Redesigning a nanobody loop by loop against a cysteine-rich bacterial protein

The target is a CPCC family cysteine-rich protein from Alphaproteobacteria, and the sequence shown may be only one of its domains. The binder is a nanobody of 113 residues. Every structure and outcome here is computed, taken from a model's score for the interface; nothing has been measured.

Target: MNLQLCPCCQLPTLEQRNRFDVCVVCFWEDDSQDDPHADEVWHGPNGDYSLARARQNFANHFHMYDAGKGIPEVEFPSAARKRLLGYVQSNSTQINGAKLAALIEDWHER

The site combines a greasy, aromatic surface (Val22, Ile71, Trp107) with many acidic residues (Glu15, Asp21, Glu29, Glu73, Glu105, Glu109). Numbers count straight along each chain, not by an antibody scheme.

Starting binder: DVQLQASGGGSVQAGGSLRLSCVASQNILSFTILGWYRQVPGSQRERVALIIFDGIDLAGSVEGRFTISRDNAKNSIYLQMNNLKPEDSAVYYCRALGRRNYWGQGTQVTVSS

The predicted pose of the binder on its target:
Amino acid sequence: MNLQLCPCCQLPTLEQRNRFDVCVVCFWEDDSQDDPHADEVWHGPNGDYSLARARQNFANHFHMYDAGKGIPEVEFPSAARKRLLGYVQSNSTQINGAKLAALIEDWHER
Amino acid sequence: DVQLQASGGGSVQAGGSLRLSCVASQNILSFTILGWYRQVPGSQRERVALIIFDGIDLAGSVEGRFTISRDNAKNSIYLQMNNLKPEDSAVYYCRALGRRNYWGQGTQVTVSS
């Protein structure tokens, strides 16, 4: 299956664009927002977050939400999530879909 | 496949309370996100209350009035809605996110003034 890139984190995590699917890695919900509208707040499933703000949050701490949201795996990532994020950081231009899926599966089995 | 069954909607006067339930056909501990969204005809589905791993996210419009909880033994999540307002009227949907997104069928909440 050829997954589509999430507009927030650029990982192949969406079955289709523009279907309100949530990226399992960064949690952005794909409401069709993309460039050049990234700095707009659309007030839909992503609330008060613009895509640009979500992208900055992902660059800083690997999810779309502002720091201090109280999400345990984000603030205190498990070993499995650390392995997933380490793979993503090291291979951002050459993500293997099967490897990514396996790392996500390992993370969900905690 | 995963099925989600939402219930507990109904009609209530402003200021009233309702409790929504959503039962999953599988163990809910395997899901990254569990929660509730709502939709008024002609608008996008909006986030209401989520459990993200063990953290809780509430939309600003419902903070202090709604509480989300879960019962892992019953594979269920709940939305306790207090001090309901007419603007809370919508179809409420439960969602579970694991390897895929799963949606329940909606339950109608109608708040009259």
């Amino acid at each position: 299956m050829n997954l589509q890139l999430c507009p927030c984190c650029q990982l192949p995590t969406l079955e289709q664009r523009n279907r309100f699917d949530v990226c399992v890695v960064c949690f952005w919900e794909d409401d069709s927002q993309d460039d050049p509208h990234a700095d707009e707040v659309w007030h839909g499933p992503n609330g008060d977050y613009s895509l640009a703000r979500a992208r900055q949050n992902f660059a800083n701490h690997f999810h779309m939400y502002d720091a201090g949201k109280g999400i345990p795996e984000v603030e205190f990532p498990s070993a499995a999530r650390k392995r997933l994020l380490g793979y993503v950081q090291s291979n951002s231009t050459q993500i293997n879909g099967a490897k990514l899926a396996a790392l996500i599966e390992d993370w969900h089995e905690r | 496949d995963v099925q989600l069954q939402a219930s507990g909607g109904g009609s209530v006067q402003a200021g009233g309370s309702l409790r929504l339930s959503c039962v999953a056909s599988q163990n809910i501990l395997s899901f990254t996100i569990l929660g509730w969204y709502r939709q008024v005809p002609g608008s996008q589905r909006e986030r209401v209350a989520l459990i993200i791993f063990d953290g809780i996210d509430l939309a600003g419009s419902v903070e202090g009035r709604f509480t989300i909880s879960r019962d892992n033994a019953k594979n269920s999540i709940y939305l306790q809605m207090n001090n309901l307002k007419p603007e809370d009227s919508a179809v409420y949907y439960c969602r579970a996110l694991g390897r895929r997104n799963y949606w329940g069928q909606g339950t109608q909440v109608t708040v009259s003034s």

This design is the first incumbent, and the model cannot place it reliably on the target. Each mutant below is compared with the incumbent of its moment.

1. The first mutant carries p.Thr32Tyr in CDR1 and p.Asn101Val in CDR3. Applied to this binder, the pair is predicted to be detrimental to binding the target, by a plain margin. Neither the old residues nor the new ones have a trustworthy position against the target, so the contacts cannot say why. The incumbent stays.

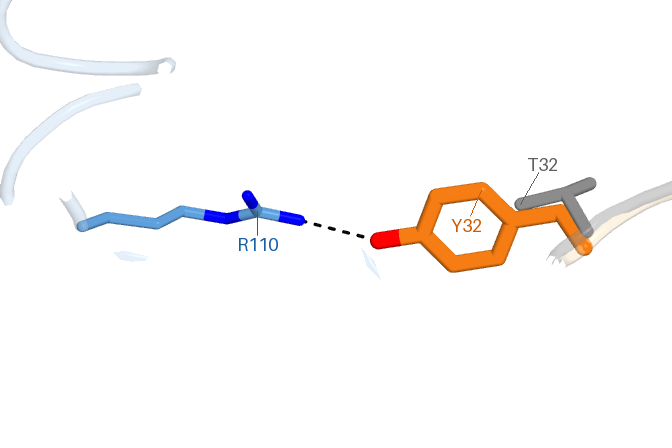
Close-up of p.Thr32Tyr near target Arg110, with the old binder laid onto the new pose; the old side chain is gray, the new one orange and the target residue blue. These views use one predicted model apiece and draw its polar contacts as dashes; some don't hold up in repeat predictions, and the text doesn't count them.

2. The next mutant combines p.Ile52Val in CDR2 with p.Gly98Arg in CDR3. Incorporating both is predicted to boost affinity by a large margin, and this mutant becomes the incumbent. Before, neither position has a dependable contact. Now binder Val52 rests against the target's Glu73 and Trp107, and the backbone of Arg98 hydrogen-bonds to the target's His108. A small nonpolar side chain plausibly suits the surface of Trp107, but the two substitutions arrive together and the credit cannot be divided.

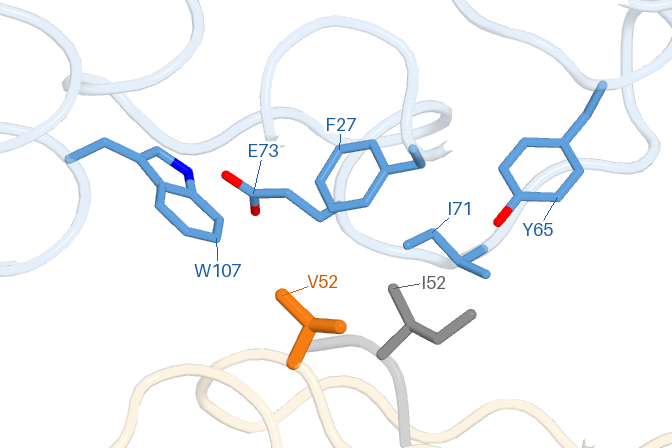
Close-up of p.Ile52Val with target residues Phe27, Tyr65, Ile71, Glu73 and Trp107.

3. p.Arg95Gly is a single substitution in CDR3. It is expected to leave binding about as it is, so the incumbent stays. Arg95 forms a salt bridge with the target's Glu29, and its side chain hydrogen-bonds to the backbone of Phe20. Gly95 has no side chain and keeps no lasting contact. Nearby, binder Asn101 exchanges one hydrogen bond to the target's Asp21 for another made by its own backbone. The contacts do not explain why so visible a loss costs so little in the prediction.

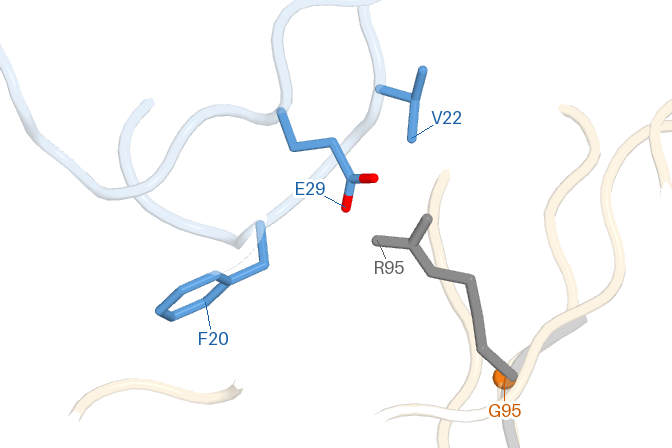
Close-up of p.Arg95Gly with target residues Phe20, Val22 and Glu29.

4. Two CDR2 substitutions come together here, p.Phe53Asp and p.Asp57Phe. The predicted affinity of this variant, set against the incumbent, comes out far behind, and the incumbent stays. Phe53 lies against the target's Glu73, Trp107 and Arg110, while Asp57 touches Ile71. In the mutant neither position is reliably placed. Asp53 would bring a negative charge towards Glu73 and give up an aromatic ring, which may be part of the reason, though the pair does not show which substitution does the harm.

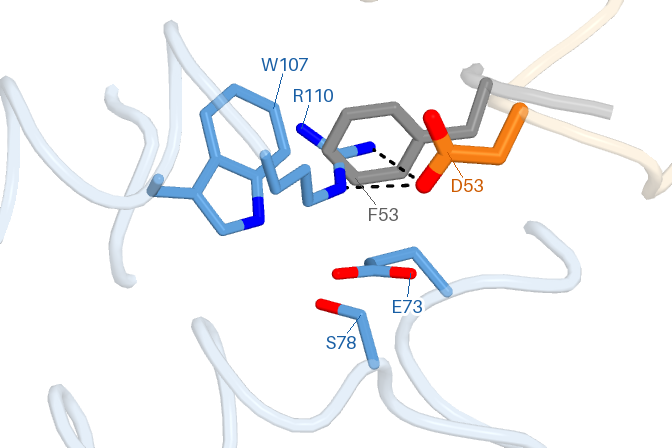
Close-up of p.Phe53Asp with target residues Glu73, Ser78, Trp107 and Arg110.

5. This mutant joins p.Phe53Ile in CDR2 to p.Arg99Leu in CDR3. The pair is predicted to make a much worse binder, and the incumbent stays. Phe53 has the contacts just described; Arg99 lies along the target's Glu105 and forms a salt bridge with it. Neither Ile53 nor Leu99 has a dependable position. Leu99 has no charge or polar group to offer Glu105, which may contribute, but the share of each substitution is unknown.

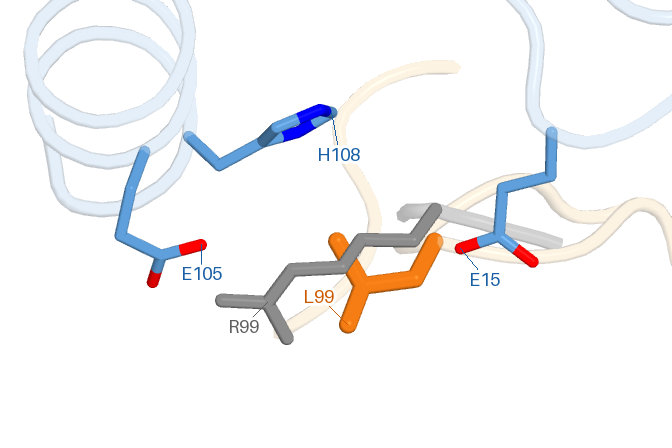
Close-up of p.Arg99Leu with target residues Glu15, Glu105 and His108, the variant laid onto the earlier design's pose.

6. p.Val52Asp and p.Ile56Gln both fall in CDR2. Applied to this binder, they are predicted to be strongly detrimental to binding the target, and the incumbent stays. Val52 sits against the target's Glu73 and Trp107; Ile56 makes only slight contact with Pro72. Both new residues lack a credible placement. A likely reason is that Asp52 puts a charge where a nonpolar side chain had met Trp107, although the part played by Gln56 is not isolated.

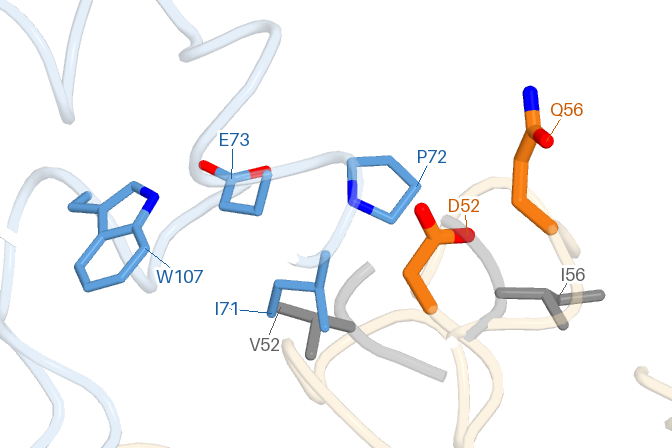
Close-up of p.Val52Asp and p.Ile56Gln with target residues Ile71, Pro72, Glu73 and Trp107.

7. In CDR3, p.Leu97Val is paired with p.Arg99Asp. Incorporating them is predicted to reduce affinity by a large margin, so the incumbent stays. Leu97 nestles against the target's Val22, and Arg99 has its salt bridge to Glu105. The model places neither replacement with confidence. Asp99 would set a negative charge near the negative Glu105, and that repulsion probably matters, but Val97 changes at the same time and cannot be cleared.

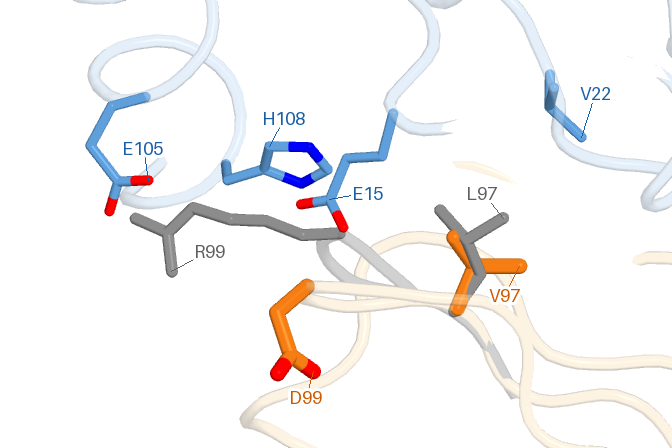
Close-up of p.Arg99Asp and p.Leu97Val with target residues Glu15, Val22, Glu105 and His108, the variant laid onto the earlier design's pose.

8. p.Arg99Trp is tested alone in CDR3. It is expected to improve binding by a plain margin, and the mutant becomes the incumbent. The salt bridge from Arg99 to the target's Glu105 disappears, but Trp99 hydrogen-bonds to the same residue. It also reaches the target's Leu3, Glu15, Ala101, Ile104 and His108. The broad aromatic side chain seems to gain more from this mostly nonpolar neighborhood than the lost charge pair was worth. With one substitution, the predicted gain belongs to Trp99.

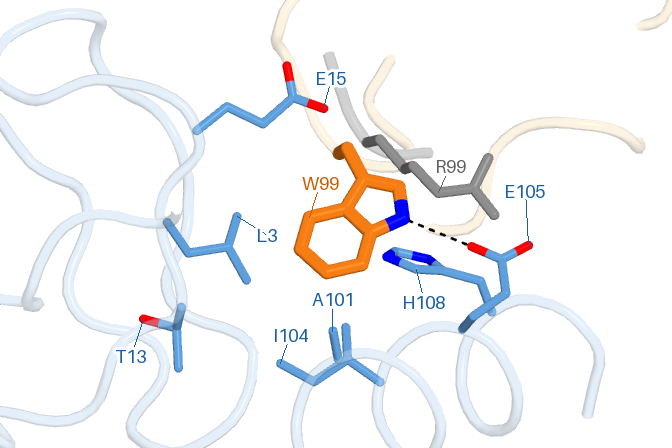
Close-up of p.Arg99Trp with target residues Leu3, Thr13, Glu15, Ala101, Ile104, Glu105 and His108.

9. Two CDR3 arginines are replaced in p.Arg98Ser and p.Arg100Ser. The predicted affinity of this variant, set against the incumbent, comes out far behind, and the incumbent stays. Arg98 forms salt bridges with the target's Glu105 and Glu109 and lies against His108; Ser98 keeps only the backbone hydrogen bond to His108. Arg100 has a salt bridge with Glu15, where Ser100 makes a faint contact. Small shifts occur around Val52, Trp99 and Leu50. Losing positive charge beside acidic residues is a reasonable explanation, but the two positions are not separated.

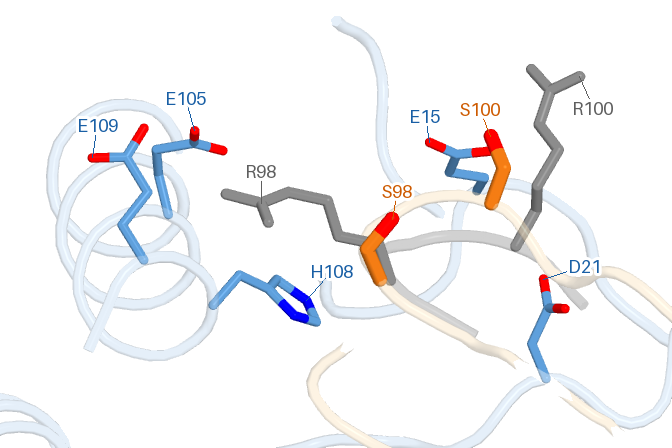
Close-up of p.Arg98Ser and p.Arg100Ser with target residues Glu15, Asp21, Glu105, His108 and Glu109.

10. Here p.Arg100Ser returns, now with p.Asn101Ser beside it in CDR3. The pair is predicted to make a plainly better binder, and this mutant becomes the incumbent. Ser100 replaces the salt bridge to the target's Glu15 with a hydrogen bond. Asn101 had bonded through its side chain to the backbone of Arg19 and Phe20; Ser101 gives that up but keeps both hydrogen bonds to Asp21. The listed contacts shrink, so they do not explain the gain, and neither serine can claim it alone.

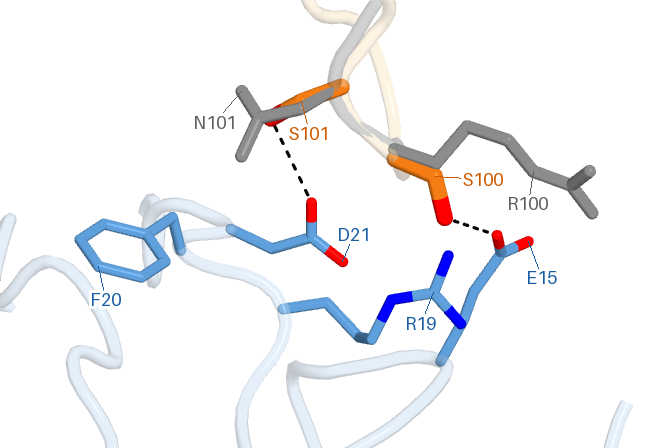
Close-up of p.Asn101Ser and p.Arg100Ser with target residues Glu15, Arg19, Phe20 and Asp21.

11. p.Thr32Val in CDR1 is combined with p.Arg98Ala in CDR3. Applied to this binder, the pair is predicted to be strongly detrimental to binding the target, and the incumbent stays. Thr32 touches the target's Trp107 and His108 and hydrogen-bonds to His108; Val32 keeps the touch but not the bond. Ala98 loses the salt bridges to Glu105 and Glu109, keeping the backbone bond to His108. Ile33 and Val52 also let go of Trp107, and Leu50 of Ile71, while Trp99 gains a bond to His108. Lost charge pairing may weigh most, though the pair leaves this open.

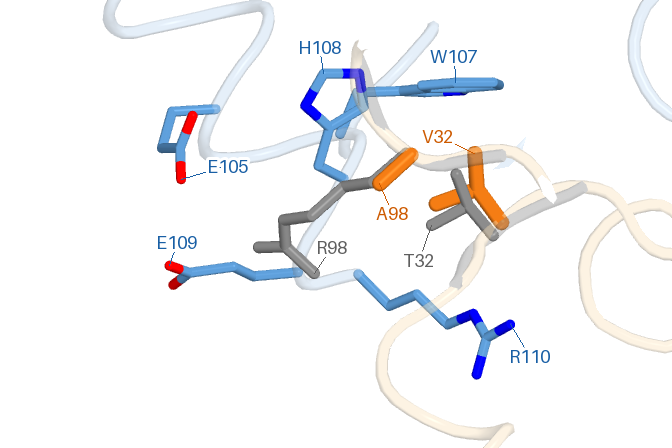
Close-up of p.Thr32Val and p.Arg98Ala with target residues Glu105, Trp107, His108, Glu109 and Arg110.

12. p.Ile33Gly in CDR1 and p.Leu97Ile in CDR3 are introduced together. Incorporating them is predicted to reduce affinity by a plain margin, so the incumbent stays. Ile33 fits against the target's Val22 and Trp107, and Gly33 has no side chain with which to do so. Ile97 still meets Val22 but no longer Asp21. Arg98 loses its backbone bond to His108, and Ser101 one of its bonds to Asp21. The missing nonpolar side chain at 33 is a plausible cause, not an isolated one.

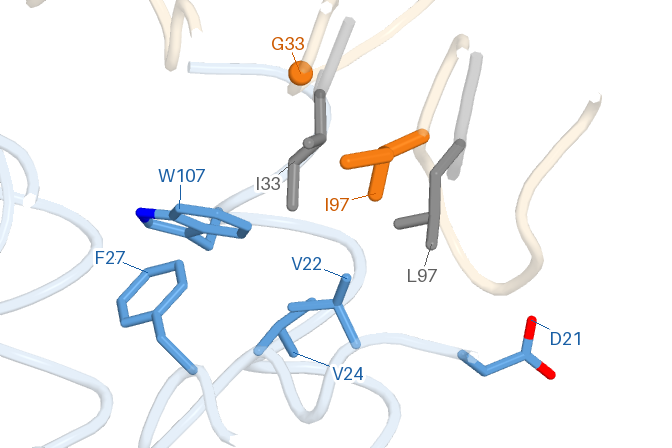
Close-up of p.Ile33Gly and p.Leu97Ile with target residues Asp21, Val22, Val24, Phe27 and Trp107.

13. This mutant pairs p.Thr32Asn in CDR1 with p.Ser101His in CDR3. It is expected to weaken binding by a large margin, and the incumbent stays. Asn32 still touches the target's Trp107 and His108, and its side chain now hydrogen-bonds to their backbone. His101 meets Arg19 and keeps one bond to Asp21, but loses the bond from its own backbone. Leu97 also leaves Asp21, and Arg98 loses its backbone bond to His108. Histidine's greater bulk may disturb this loop, but the pair cannot confirm it.

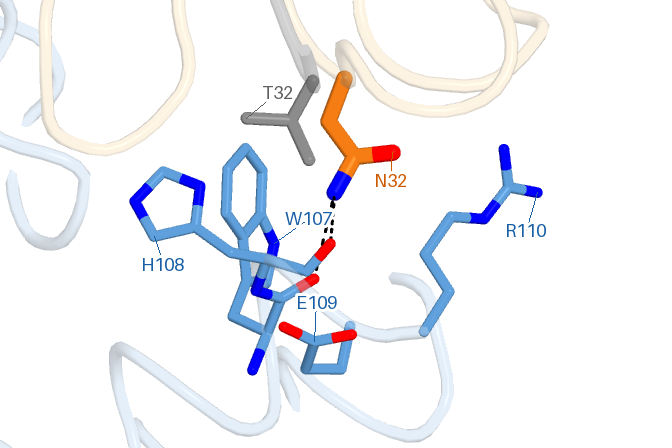
Close-up of p.Thr32Asn with target residues Trp107, His108, Glu109 and Arg110.

14. p.Asp57Trp stands alone in CDR2. The predicted affinity of this variant, set against the incumbent, comes out about even, and the incumbent stays. Asp57 and Trp57 both lie against the target's Ile71, while the neighboring binder residue Leu50 loses its own contact there. The larger aromatic surface may simply be offset by that loss.

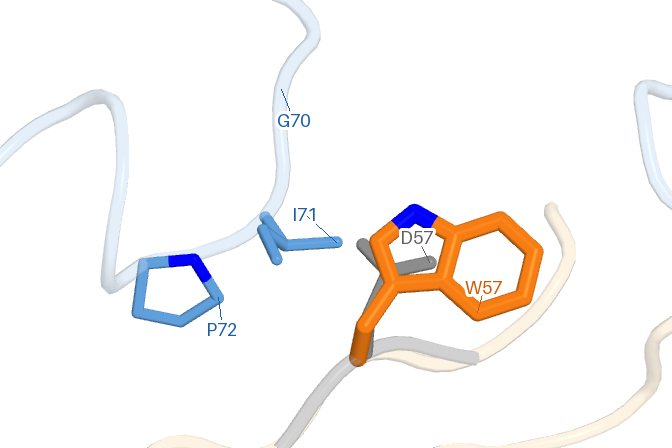
Close-up of p.Asp57Trp with target residues Gly70, Ile71 and Pro72.

15. p.Val52Lys is another single CDR2 substitution. It is predicted to make a much worse binder, and the incumbent stays. Val52 touches the target's Glu73 and Trp107, whereas Lys52 has no reliable placement. Its positive charge might be expected to welcome Glu73, yet the prediction falls sharply. Presumably a nonpolar side chain beside Trp107 matters more here than a possible charge pair.

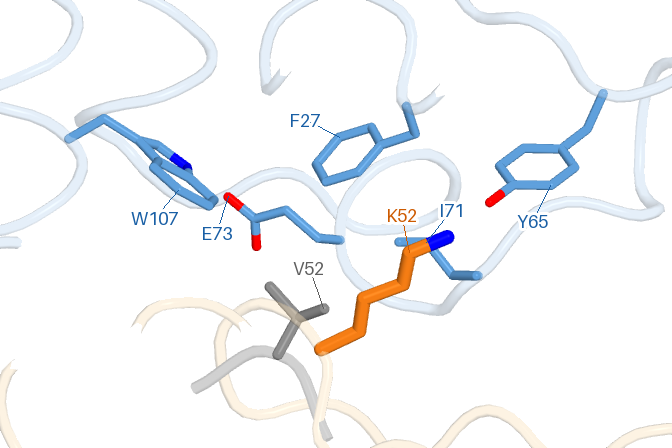
Close-up of p.Val52Lys with target residues Phe27, Tyr65, Ile71, Glu73 and Trp107, the variant laid onto the earlier design's pose.

16. p.Phe53Tyr, also in CDR2, is made alone. Applied to this binder, it is predicted to be roughly neutral for binding the target, and the incumbent stays. Tyr53 keeps the contacts of Phe53 with the target's Glu73, Trp107 and Arg110, adds Ser78, and hydrogen-bonds through its side chain to the backbone of Trp107. Val52 gains Ile71 as Leu50 loses it. The aromatic ring is retained, which fits an even result, though the extra bond brings no clear predicted benefit.

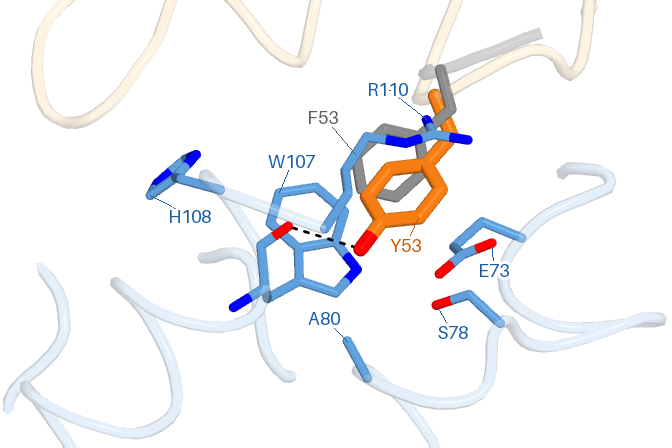
Close-up of p.Phe53Tyr with target residues Glu73, Ser78, Ala80, Trp107, His108 and Arg110.

The overall best is therefore the mutant from trial 10, carrying p.Ile52Val, p.Gly98Arg, p.Arg99Trp, p.Arg100Ser and p.Asn101Ser. It is predicted to bind far better than the starting design, and its modelled interface is confident.

Final binder: DVQLQASGGGSVQAGGSLRLSCVASQNILSFTILGWYRQVPGSQRERVALIVFDGIDLAGSVEGRFTISRDNAKNSIYLQMNNLKPEDSAVYYCRALRWSSYWGQGTQVTVSS

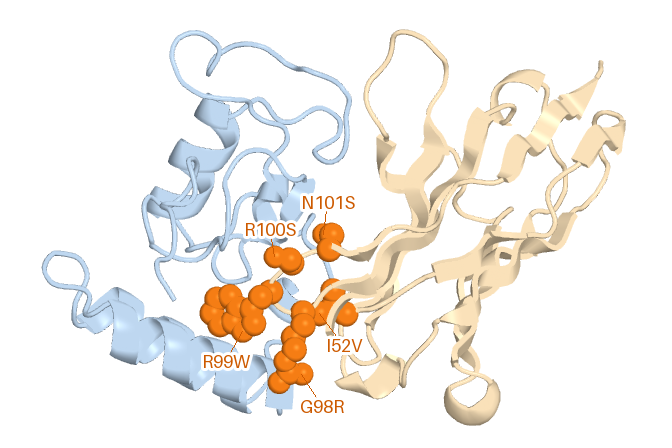
The whole final complex, with the target pale blue, the binder pale orange and the side chains that differ from the start shown as orange spheres.

What does this target want from a binder? The predictions favor a nonpolar CDR2 face against Trp107. Position 52 should be small and nonpolar: Lys fails there alone, and Asp fails in a pair. Position 53 should be aromatic, with Phe and Tyr about equal. In CDR3, Trp at 99 has the clearest support, because it is tested alone; Leu and Asp there both appear in failing pairs. Arg at 98 suits Glu105 and Glu109. It arrives in a winning pair and its loss features in two failing ones, so the case is strong but never isolated.

Ser at 100 and 101 is favored as a pair. Since Ser100 also appears in a failing mutant with Ser98, the loss of Arg98 is the likelier fault there. Thr32, Ile33 and Leu97 are best kept, though every change to them is tested in company. Positions 57 and 95 look tolerant, as Trp57 and Gly95 each score about even. Above all, the predictions advise against acidic side chains facing Glu73 or Glu105, and against any charge at position 52.